The target is a DinB family protein from the Bacteroidota/Chlorobiota group.

Target sequence: MLSTRLFRELYHHMEWADAEVWRAISQTAEAEGDQALHDKLYHTHATQRVFLQLWSGESIDRYDPSRFSSLKEIYEWVQSYHDNATQFLSSLNDADLDNPLLIPWSRMFERALGKPPEPTTLGETLFQVANHTTYHRGQINSRLRELGGEPPLVDYIAWIWGGRPEPVWKSY

Starting minibinder sequence: GVEEYLDIIDEYLKAGLEGDANDAYDPIIELMNIVIKFRNHTDPVSKRVVEKALDAIEILFNKFYDEGKALMGPVFLQ

Predicted starting complex, target first:
């Protein structure tokens, strides 16, 4: 049921939606000084990156929201993720999606779950990243509106209706 | 070799247990990177290294659960 074609579509939309939201952020004067927006943007994109590192067998980085002093630095960081994620997805076959993926931090959740976590597959974590990003993009857009910004229309179906436009990464 | 990681895991666990949550953070990351390095290896020693690293991570997480949750954002999914 899972397919690499579906995930390439989901991730193509995710990149476009991220770029659109970042454009709206760059146009919102009060965004730069807002710690809640900064922390949520960092969290969202750090999660994207840590899973890519996990999939690729690369060392993961320390989680540190103070790592970046400006939204521009986060913006530049997020662009490299999307290029690398596209490259990773291009290397996958459908069969790879069912491969078990050991997540080294999963046992941290045992207390909250009340049981040992069940095993997960690569495909399930690919979906997790896209789904998690969508969840937090809603929160980011809500905060953006509170700051006087204009959240863009970034629904998956709107992307399809609009002809699957390519992402636009302007200078921040 | 791979067997050297059994002792390295003990050293990271000791370092993490001797300090506060902030001192444990880098040892936890290094233990996770050991898991990532060997998780697809099929030989018995590599499997033991992965199991031992996961156990060490769990010990440190349980000791510093509340502080670790705040410091380890992506791994806590919120």
């Amino acid at each position: 049921m899972l397919s690499t074609r579906l995930f390439r579509e989901l991730y193509h939309h995710m990149e476009w939606a991220d770029a659109e939201v970042w454009r709206a952020i760059s146009q919102t004067a009060e965004a730069e000084g807002d710690q809640a927006l900064h922390d949520k943007l960092y969290h969202t994109h750090a999660t994207q990156r840590v899973f890519l590192q996990l999939w690729s067998g690369e060392s993961i980085d320390r989680y540190d929201p103070s790592r970046f002093s400006s939204l521009k630095e986060i913006y530049e960081w997020v662009q490299s993720y999307h290029d690398n994620a596209t490259q990773f997805l291009s290397s996958l076959n459908d069969a790879d999606l069912d491969n078990p993926l050991l997540i080294p931090w999963s046992r941290m959740f045992e207390r909250a779950l009340g049981k040992p976590p069940e095993p997960t597959t690569l495909g399930e974590t690919l979906f997790q990243v896209a789904n998690h990003t969508t969840y937090h993009r809603g929160q980011i857009n809500s905060r953006l509106r509170e700051l006087g910004g204009e959240p863009p229309l970034v629904d998956y179906i709107a992307w399809i209706w609009g002809g699957r436009p390519e992402p636009v990464w302007k200078s921040y | 070799g791979v067997e050297e990681y059994l002792d390295i895991i003990d050293e990271y666990l000791k370092a993490g247990l001797e300090g506060d949550a902030n001192d444990a953070y880098d040892p936890i990351i290094e233990l996770m990177n050991i898991v990532i390095k060997f998780r697809n290896h099929t030989d018995p020693v590599s499997k033991r290294v992965v199991e031992k690293a996961l156990d060490a991570i769990e010990i440190l997480f349980n000791k510093f659960y509340d502080e670790g949750k705040a410091l380890m954002g992506p791994v806590f999914l919120q």

All structures and binding outcomes here are computed, not measured.

Problem: Against the starting binder, tag the R48E/K63H variant as better, worse or a tie.

Solution: Better, as predicted, so it becomes the parent sequence, the design to beat. Neither helix 3 position steadily touches the target before or after, so direct contacts don't explain the gain. Elsewhere, binder E51 replaces E58 in a salt bridge with target R107.

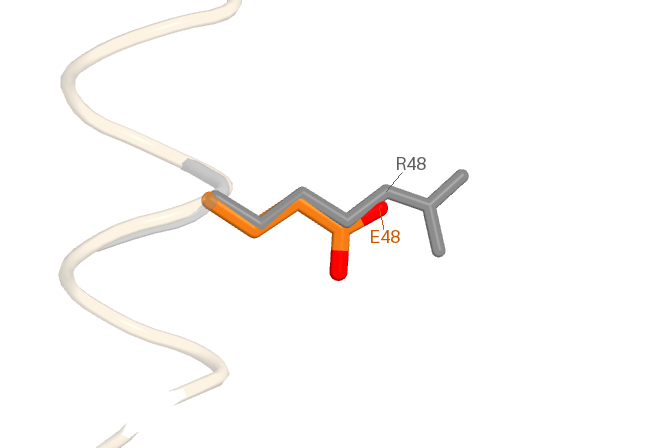
Binder swap R48E, with no target residue close enough to draw; close-ups show old side chains gray, new ones orange and target residues blue. Each close-up shows one of several predicted models, with close polar atoms joined by dashes; the text follows the consensus of the predictions, so the two can differ.

Problem: Does I29L/Y65F improve binding, or is it a liability?

Solution: Neither; it is predicted to be neutral, and the parent sequence stays. On helix 2, L29 keeps isoleucine's contact with target I60 and adds R62. On helix 4, F65 lies against target R111 as tyrosine does, suggesting the hydroxyl is dispensable.

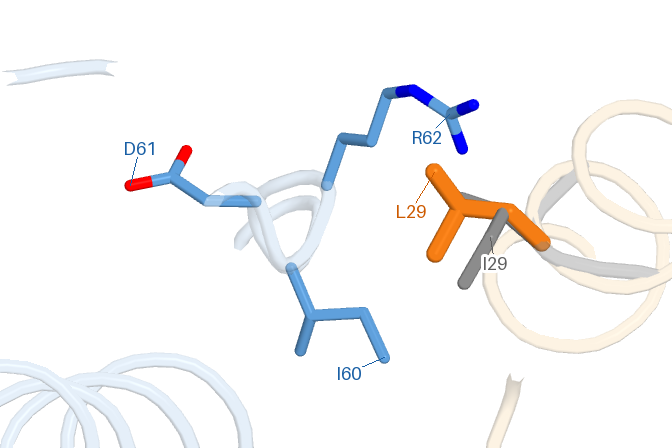
Binder swap I29L with target I60, D61 and R62.

Problem: Could V35E/F76S weaken the interaction with the target?

Solution: Yes, the predicted loss is large, and both swaps are dropped. Binder V35 nestles against target L102 and P104, and F76 against target I60 and W105. Their polar replacements hardly reach the target and the pose shifts, probably because glutamate and serine suit these hydrophobic surfaces poorly.

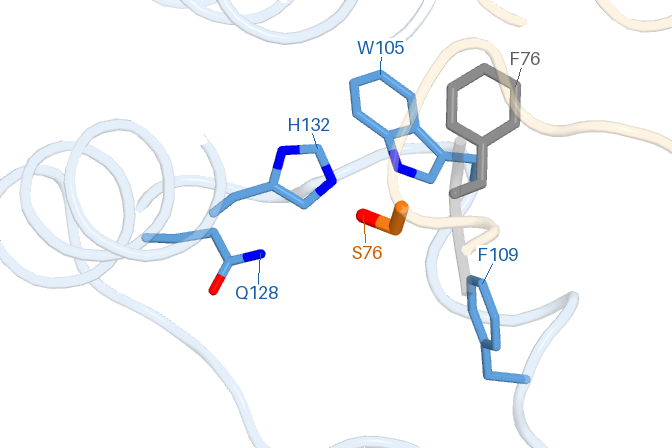
Binder swap F76S with target W105, F109 and H132, the old binder overlaid on the new pose.

Problem: Tag Y25N/M32S as better, worse or a tie.

Solution: Worse by prediction, so the parent sequence stands. On helix 2, N25 loses tyrosine's contact with target R62 and its hydrogen bond to the target Y63 backbone. M32 spans target I60, P104, W105 and M108, while serine reaches only P104. Either truncation could be responsible.

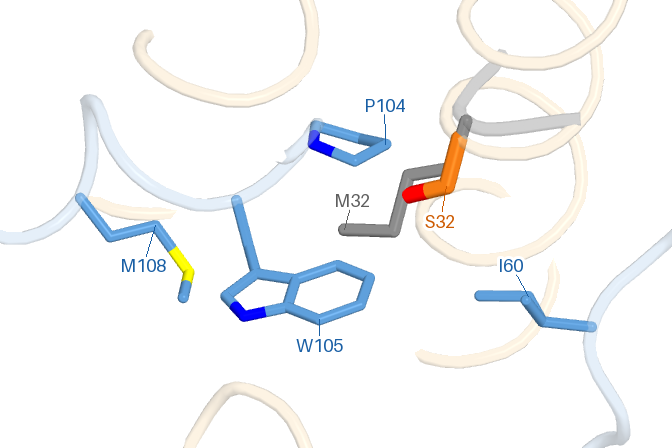
Binder swap M32S with target I60, P104, W105 and M108.

Problem: Does I29M/V75I help binding or hinder it?

Solution: Neither; the computed result is level, and neither swap is kept. Binder M29 still meets target I60, while I75 retains target Y63 and adds V50. Both positions appear to tolerate a similar hydrophobic residue.

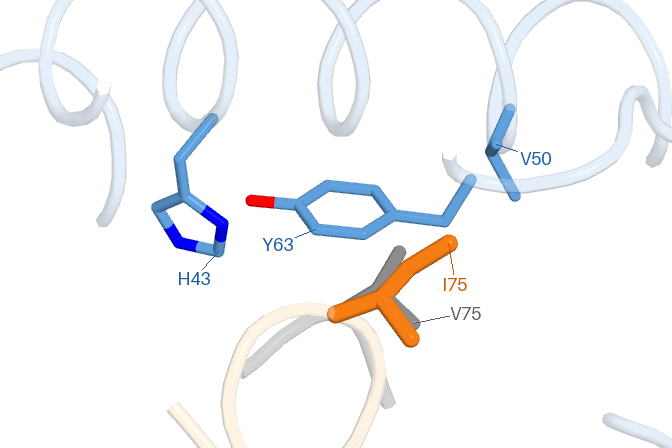
Binder swap V75I with target H43, V50 and Y63.

Problem: Could F61L/L77N weaken the interaction?

Solution: Yes, a steep drop is predicted, and the pair is discarded. Binder L61 still touches target M108, but N77 gives up leucine's hold on target M108 and F109. A polar amide plausibly suits that greasy patch badly, though losing the ring at binder position 61 may also matter.

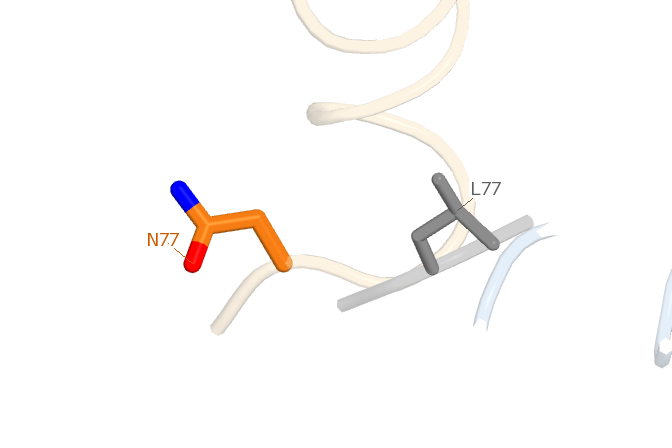
Binder swap L77N, the old binder overlaid on the new pose, with no target residue close enough to draw.

Problem: Tag Y12L/K14D/D23E/P27A as better, worse or a tie.

Solution: Better in the prediction, and all four enter the parent sequence. These helix 1 and 2 positions have no lasting target contact in either form. Removing a proline may steady helix 2, where binder N22 gains a backbone hydrogen bond with target R62, but no swap is tested alone.

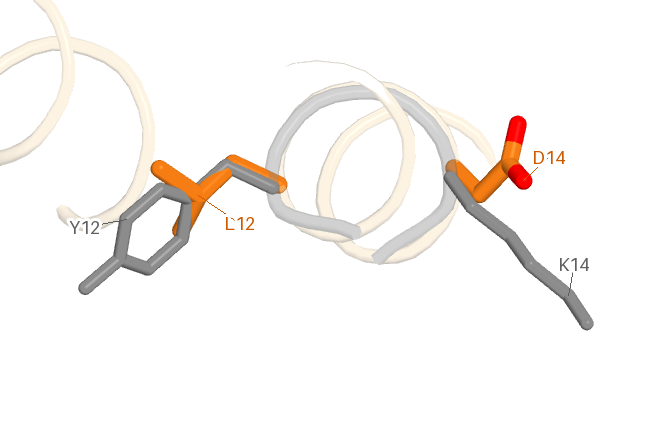
Binder swaps Y12L and K14D, with no target residue close enough to draw.

Problem: Does N22G/D55G/V75S/Q78Y improve binding, or is it a liability?

Solution: It's a predicted liability and is set aside. The glycines forfeit binder N22's hydrogen bonds with target R62 and D55's salt bridge with target R107. S75 loses valine's packing against target V50 and Y63, and the terminal Y78 loses a backbone hydrogen bond with target H132. Any of these losses could contribute.

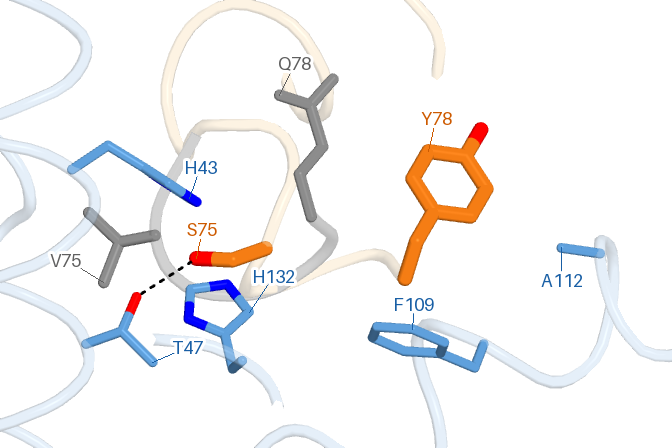
Binder swaps V75S and Q78Y with target H43, T47, F109 and H132, the old binder overlaid on the new pose.

Problem: Could E58D/L77F weaken the interaction?

Solution: Unlikely; predicted binding stays similar, and the parent sequence is unchanged. The shorter binder D58 still touches target R107 and no longer sits near the like charge of target E110. F77 covers target M108 and F109 as leucine does, suggesting either hydrophobic side chain serves.

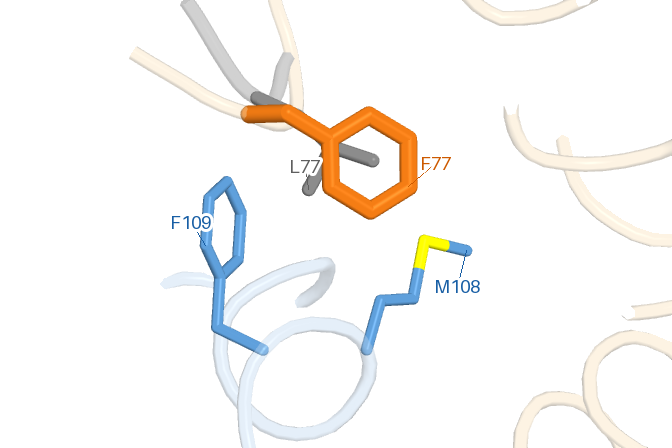
Binder swap L77F with target M108 and F109.

Problem: Tag N22D/G68L/K69Y as better, worse or a tie.

Solution: Better, as computed, and all three join the parent sequence. Binder D22 turns a hydrogen bond with target R62 into a salt bridge. Y69 settles against target F109 and A112, where lysine has no steady contact. L68 makes no lasting contact but may stabilize helix 4 relative to glycine. The credit cannot be divided.

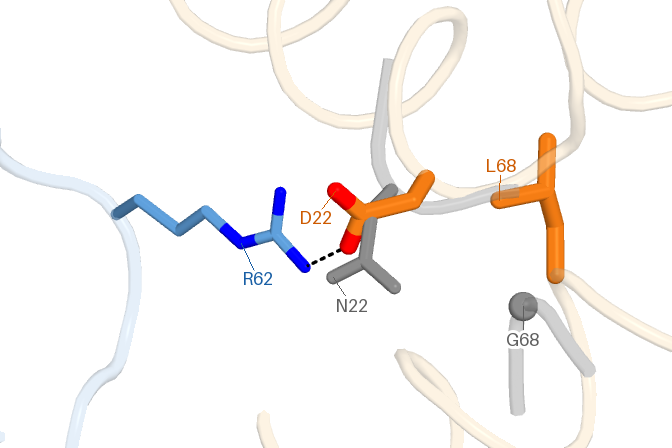
Binder swaps N22D and G68L with target R62.

Problem: Does L54Q/Y65F help binding or hinder it?

Solution: Neither; the prediction is about even, and the swaps are not adopted. On helix 3, binder Q54 loses target P104 but keeps L102 and R107, so this site seems to tolerate some polarity. F65 again preserves the contact with target R111.

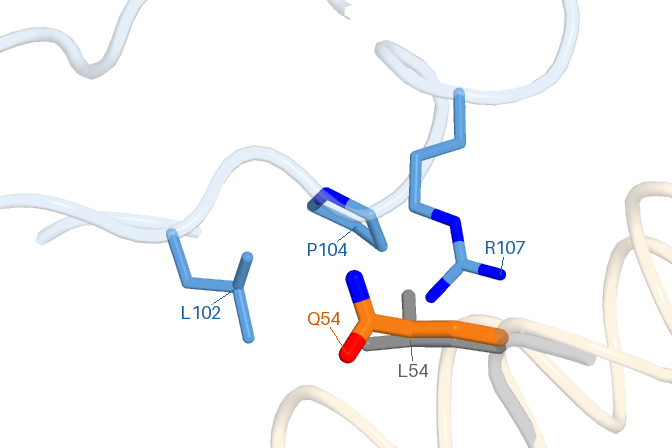
Binder swap L54Q with target L102, P104 and R107.

Problem: Could D26Q/I36V weaken the interaction?

Solution: Yes, weaker binding is predicted, so the parent sequence holds. Binder Q26 reduces a salt bridge with target R62 to a hydrogen bond. I36 touches target L54, G57, I60 and P104, whereas the smaller valine reaches only G57, probably leaving the site underfilled.

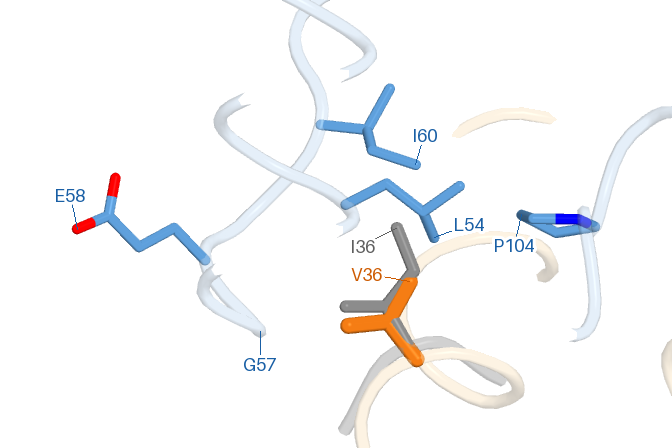
Binder swap I36V with target L54, G57, I60 and P104.

Problem: Tag Y25R/I29A/Y65F as better, worse or a tie.

Solution: Far worse by prediction, and none is kept. Binder R25 hydrogen-bonds to the target Y63 backbone but puts a positive charge beside target R62. A29 still touches R62, with less bulk, and F65 keeps target R111. Since Y65F appears in two ties, the helix 2 swaps are the likelier cause.

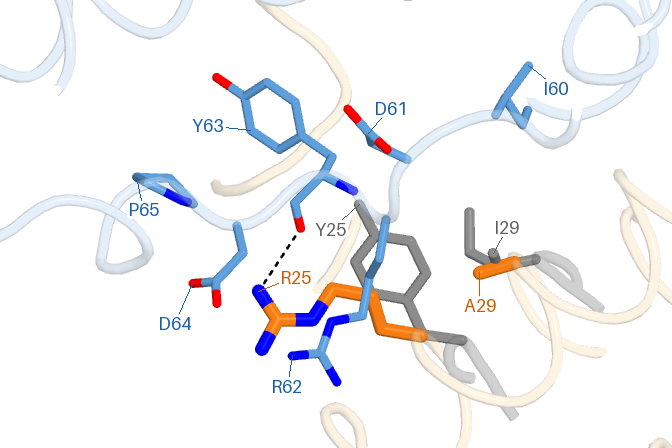
Binder swaps Y25R and I29A with target I60, D61, R62 and Y63.

Problem: Does D26E/L54F/Y65F improve binding, or is it a liability?

Solution: It's a liability in the prediction and is dropped. Binder E26 keeps the salt bridge with target R62, F54 adds target I103 to leucine's contacts, and F65 stays against target R111. These contacts don't explain the decline, though larger side chains may unsettle neighbors: binder V35 loses target L102, and binder M32 loses target M108.

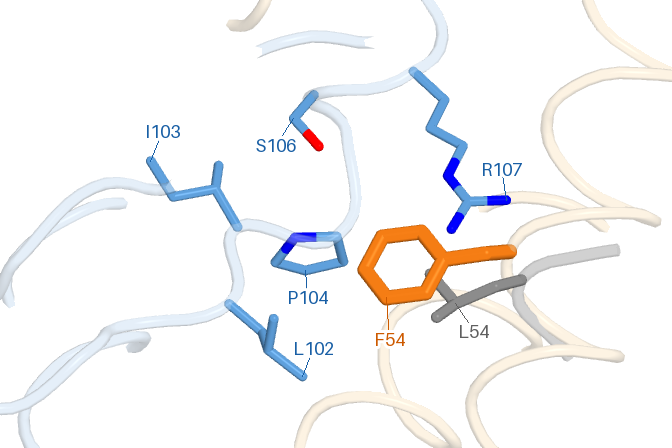
Binder swap L54F with target L102, I103, P104 and R107.

Problem: Could D22A/Y65L/F76M weaken the interaction?

Solution: Yes, predicted binding falls sharply, and the parent sequence remains. Binder A22 cannot form a salt bridge with target R62, L65 only grazes target R111, and M76 keeps target W105 but loses F109. The lost charge and the two lost rings are all plausible causes.

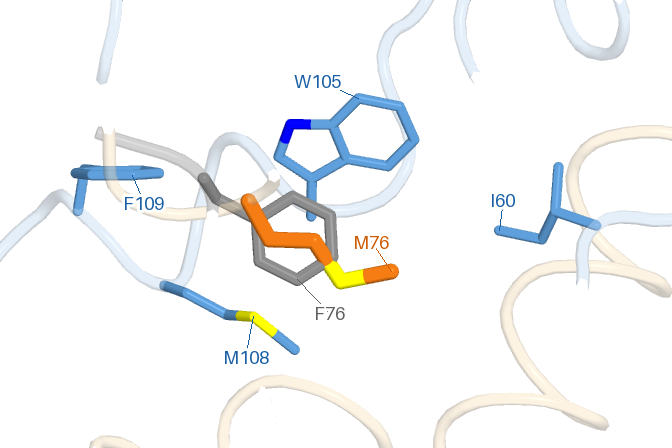
Binder swap F76M with target I60, W105, M108 and F109.

Problem: Tag I29R/F61W/Y69D as better, worse or a tie.

Solution: Much worse, as modelled, so it goes no further. Binder R29 and W61 add hydrogen bonds to the target backbone at I60 and M108, respectively. However, D69 abandons tyrosine's packing against target F109 and A112, and R29 brings positive charge near target R62. These costs may outweigh the new bonds.

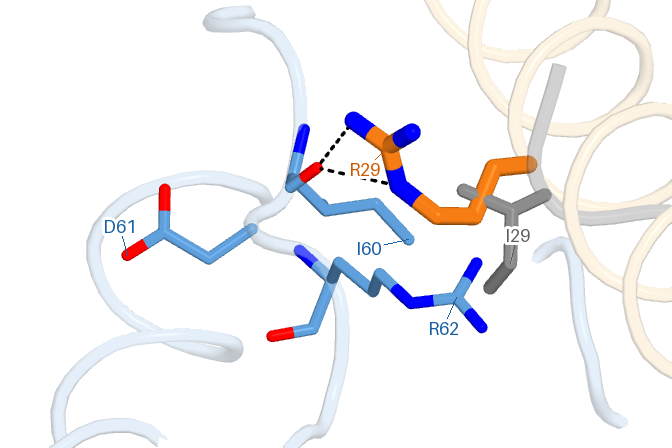
Binder swap I29R with target I60, D61 and R62.

Problem: Does Y25E/F61M/P74T help binding or hinder it?

Solution: It is predicted to hinder it and is not retained. Binder E25 gains a salt bridge with target R62, M61 still meets target M108, and T74, like proline, only brushes target H43. The contacts offer little explanation, though two aromatic rings disappear and binder D22 loses its backbone hydrogen bond with target R62.

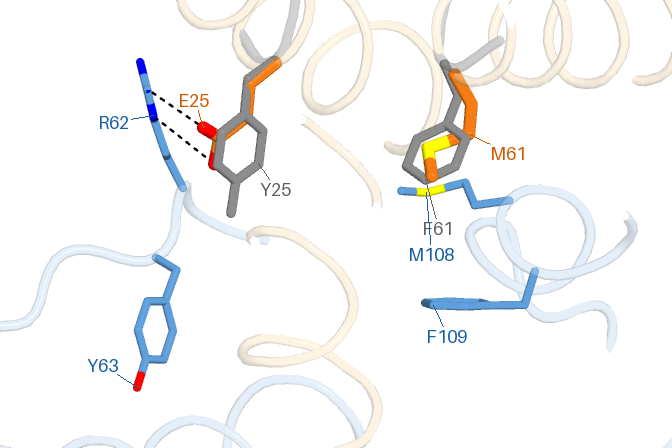
Binder swaps Y25E and F61M with target R62, Y63, M108 and F109.

The best design comes from trial 10 and is predicted to bind far better than the start. It carries R48E, K63H, Y12L, K14D, D23E, P27A, N22D, G68L and K69Y.

Final sequence: GVEEYLDIIDELLDAGLEGDADEAYDAIIELMNIVIKFRNHTDPVSKEVVEKALDAIEILFNHFYDELYALMGPVFLQ

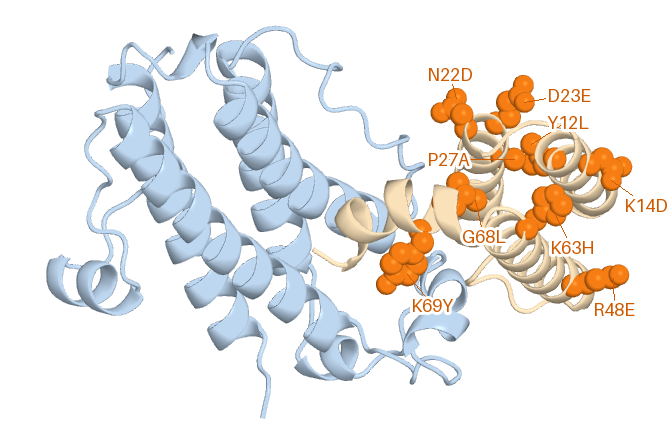
The final complex, with the target pale blue, the binder pale orange and side chains that differ from the start as orange spheres.

The predictions favor acidic binder residues facing two target arginines: D22 and D26 at R62, and E51 and D55 at R107. They also favor well-filled hydrophobic contacts, with binder M32, V35 and I36 around target P104, V75 against target Y63, and leucine or phenylalanine at binder position 77 beside target F109. Aromatic rings appear preferred at binder Y25 (target R62), F61 (target M108), position 65 (target R111), Y69 (target F109 and A112) and F76 (target W105 and F109).

Although swaps are only tested in groups, the predictions argue against arginine near target R62, against smaller or polar residues at most hydrophobic contacts, and against trading a packed ring for an extra polar bond.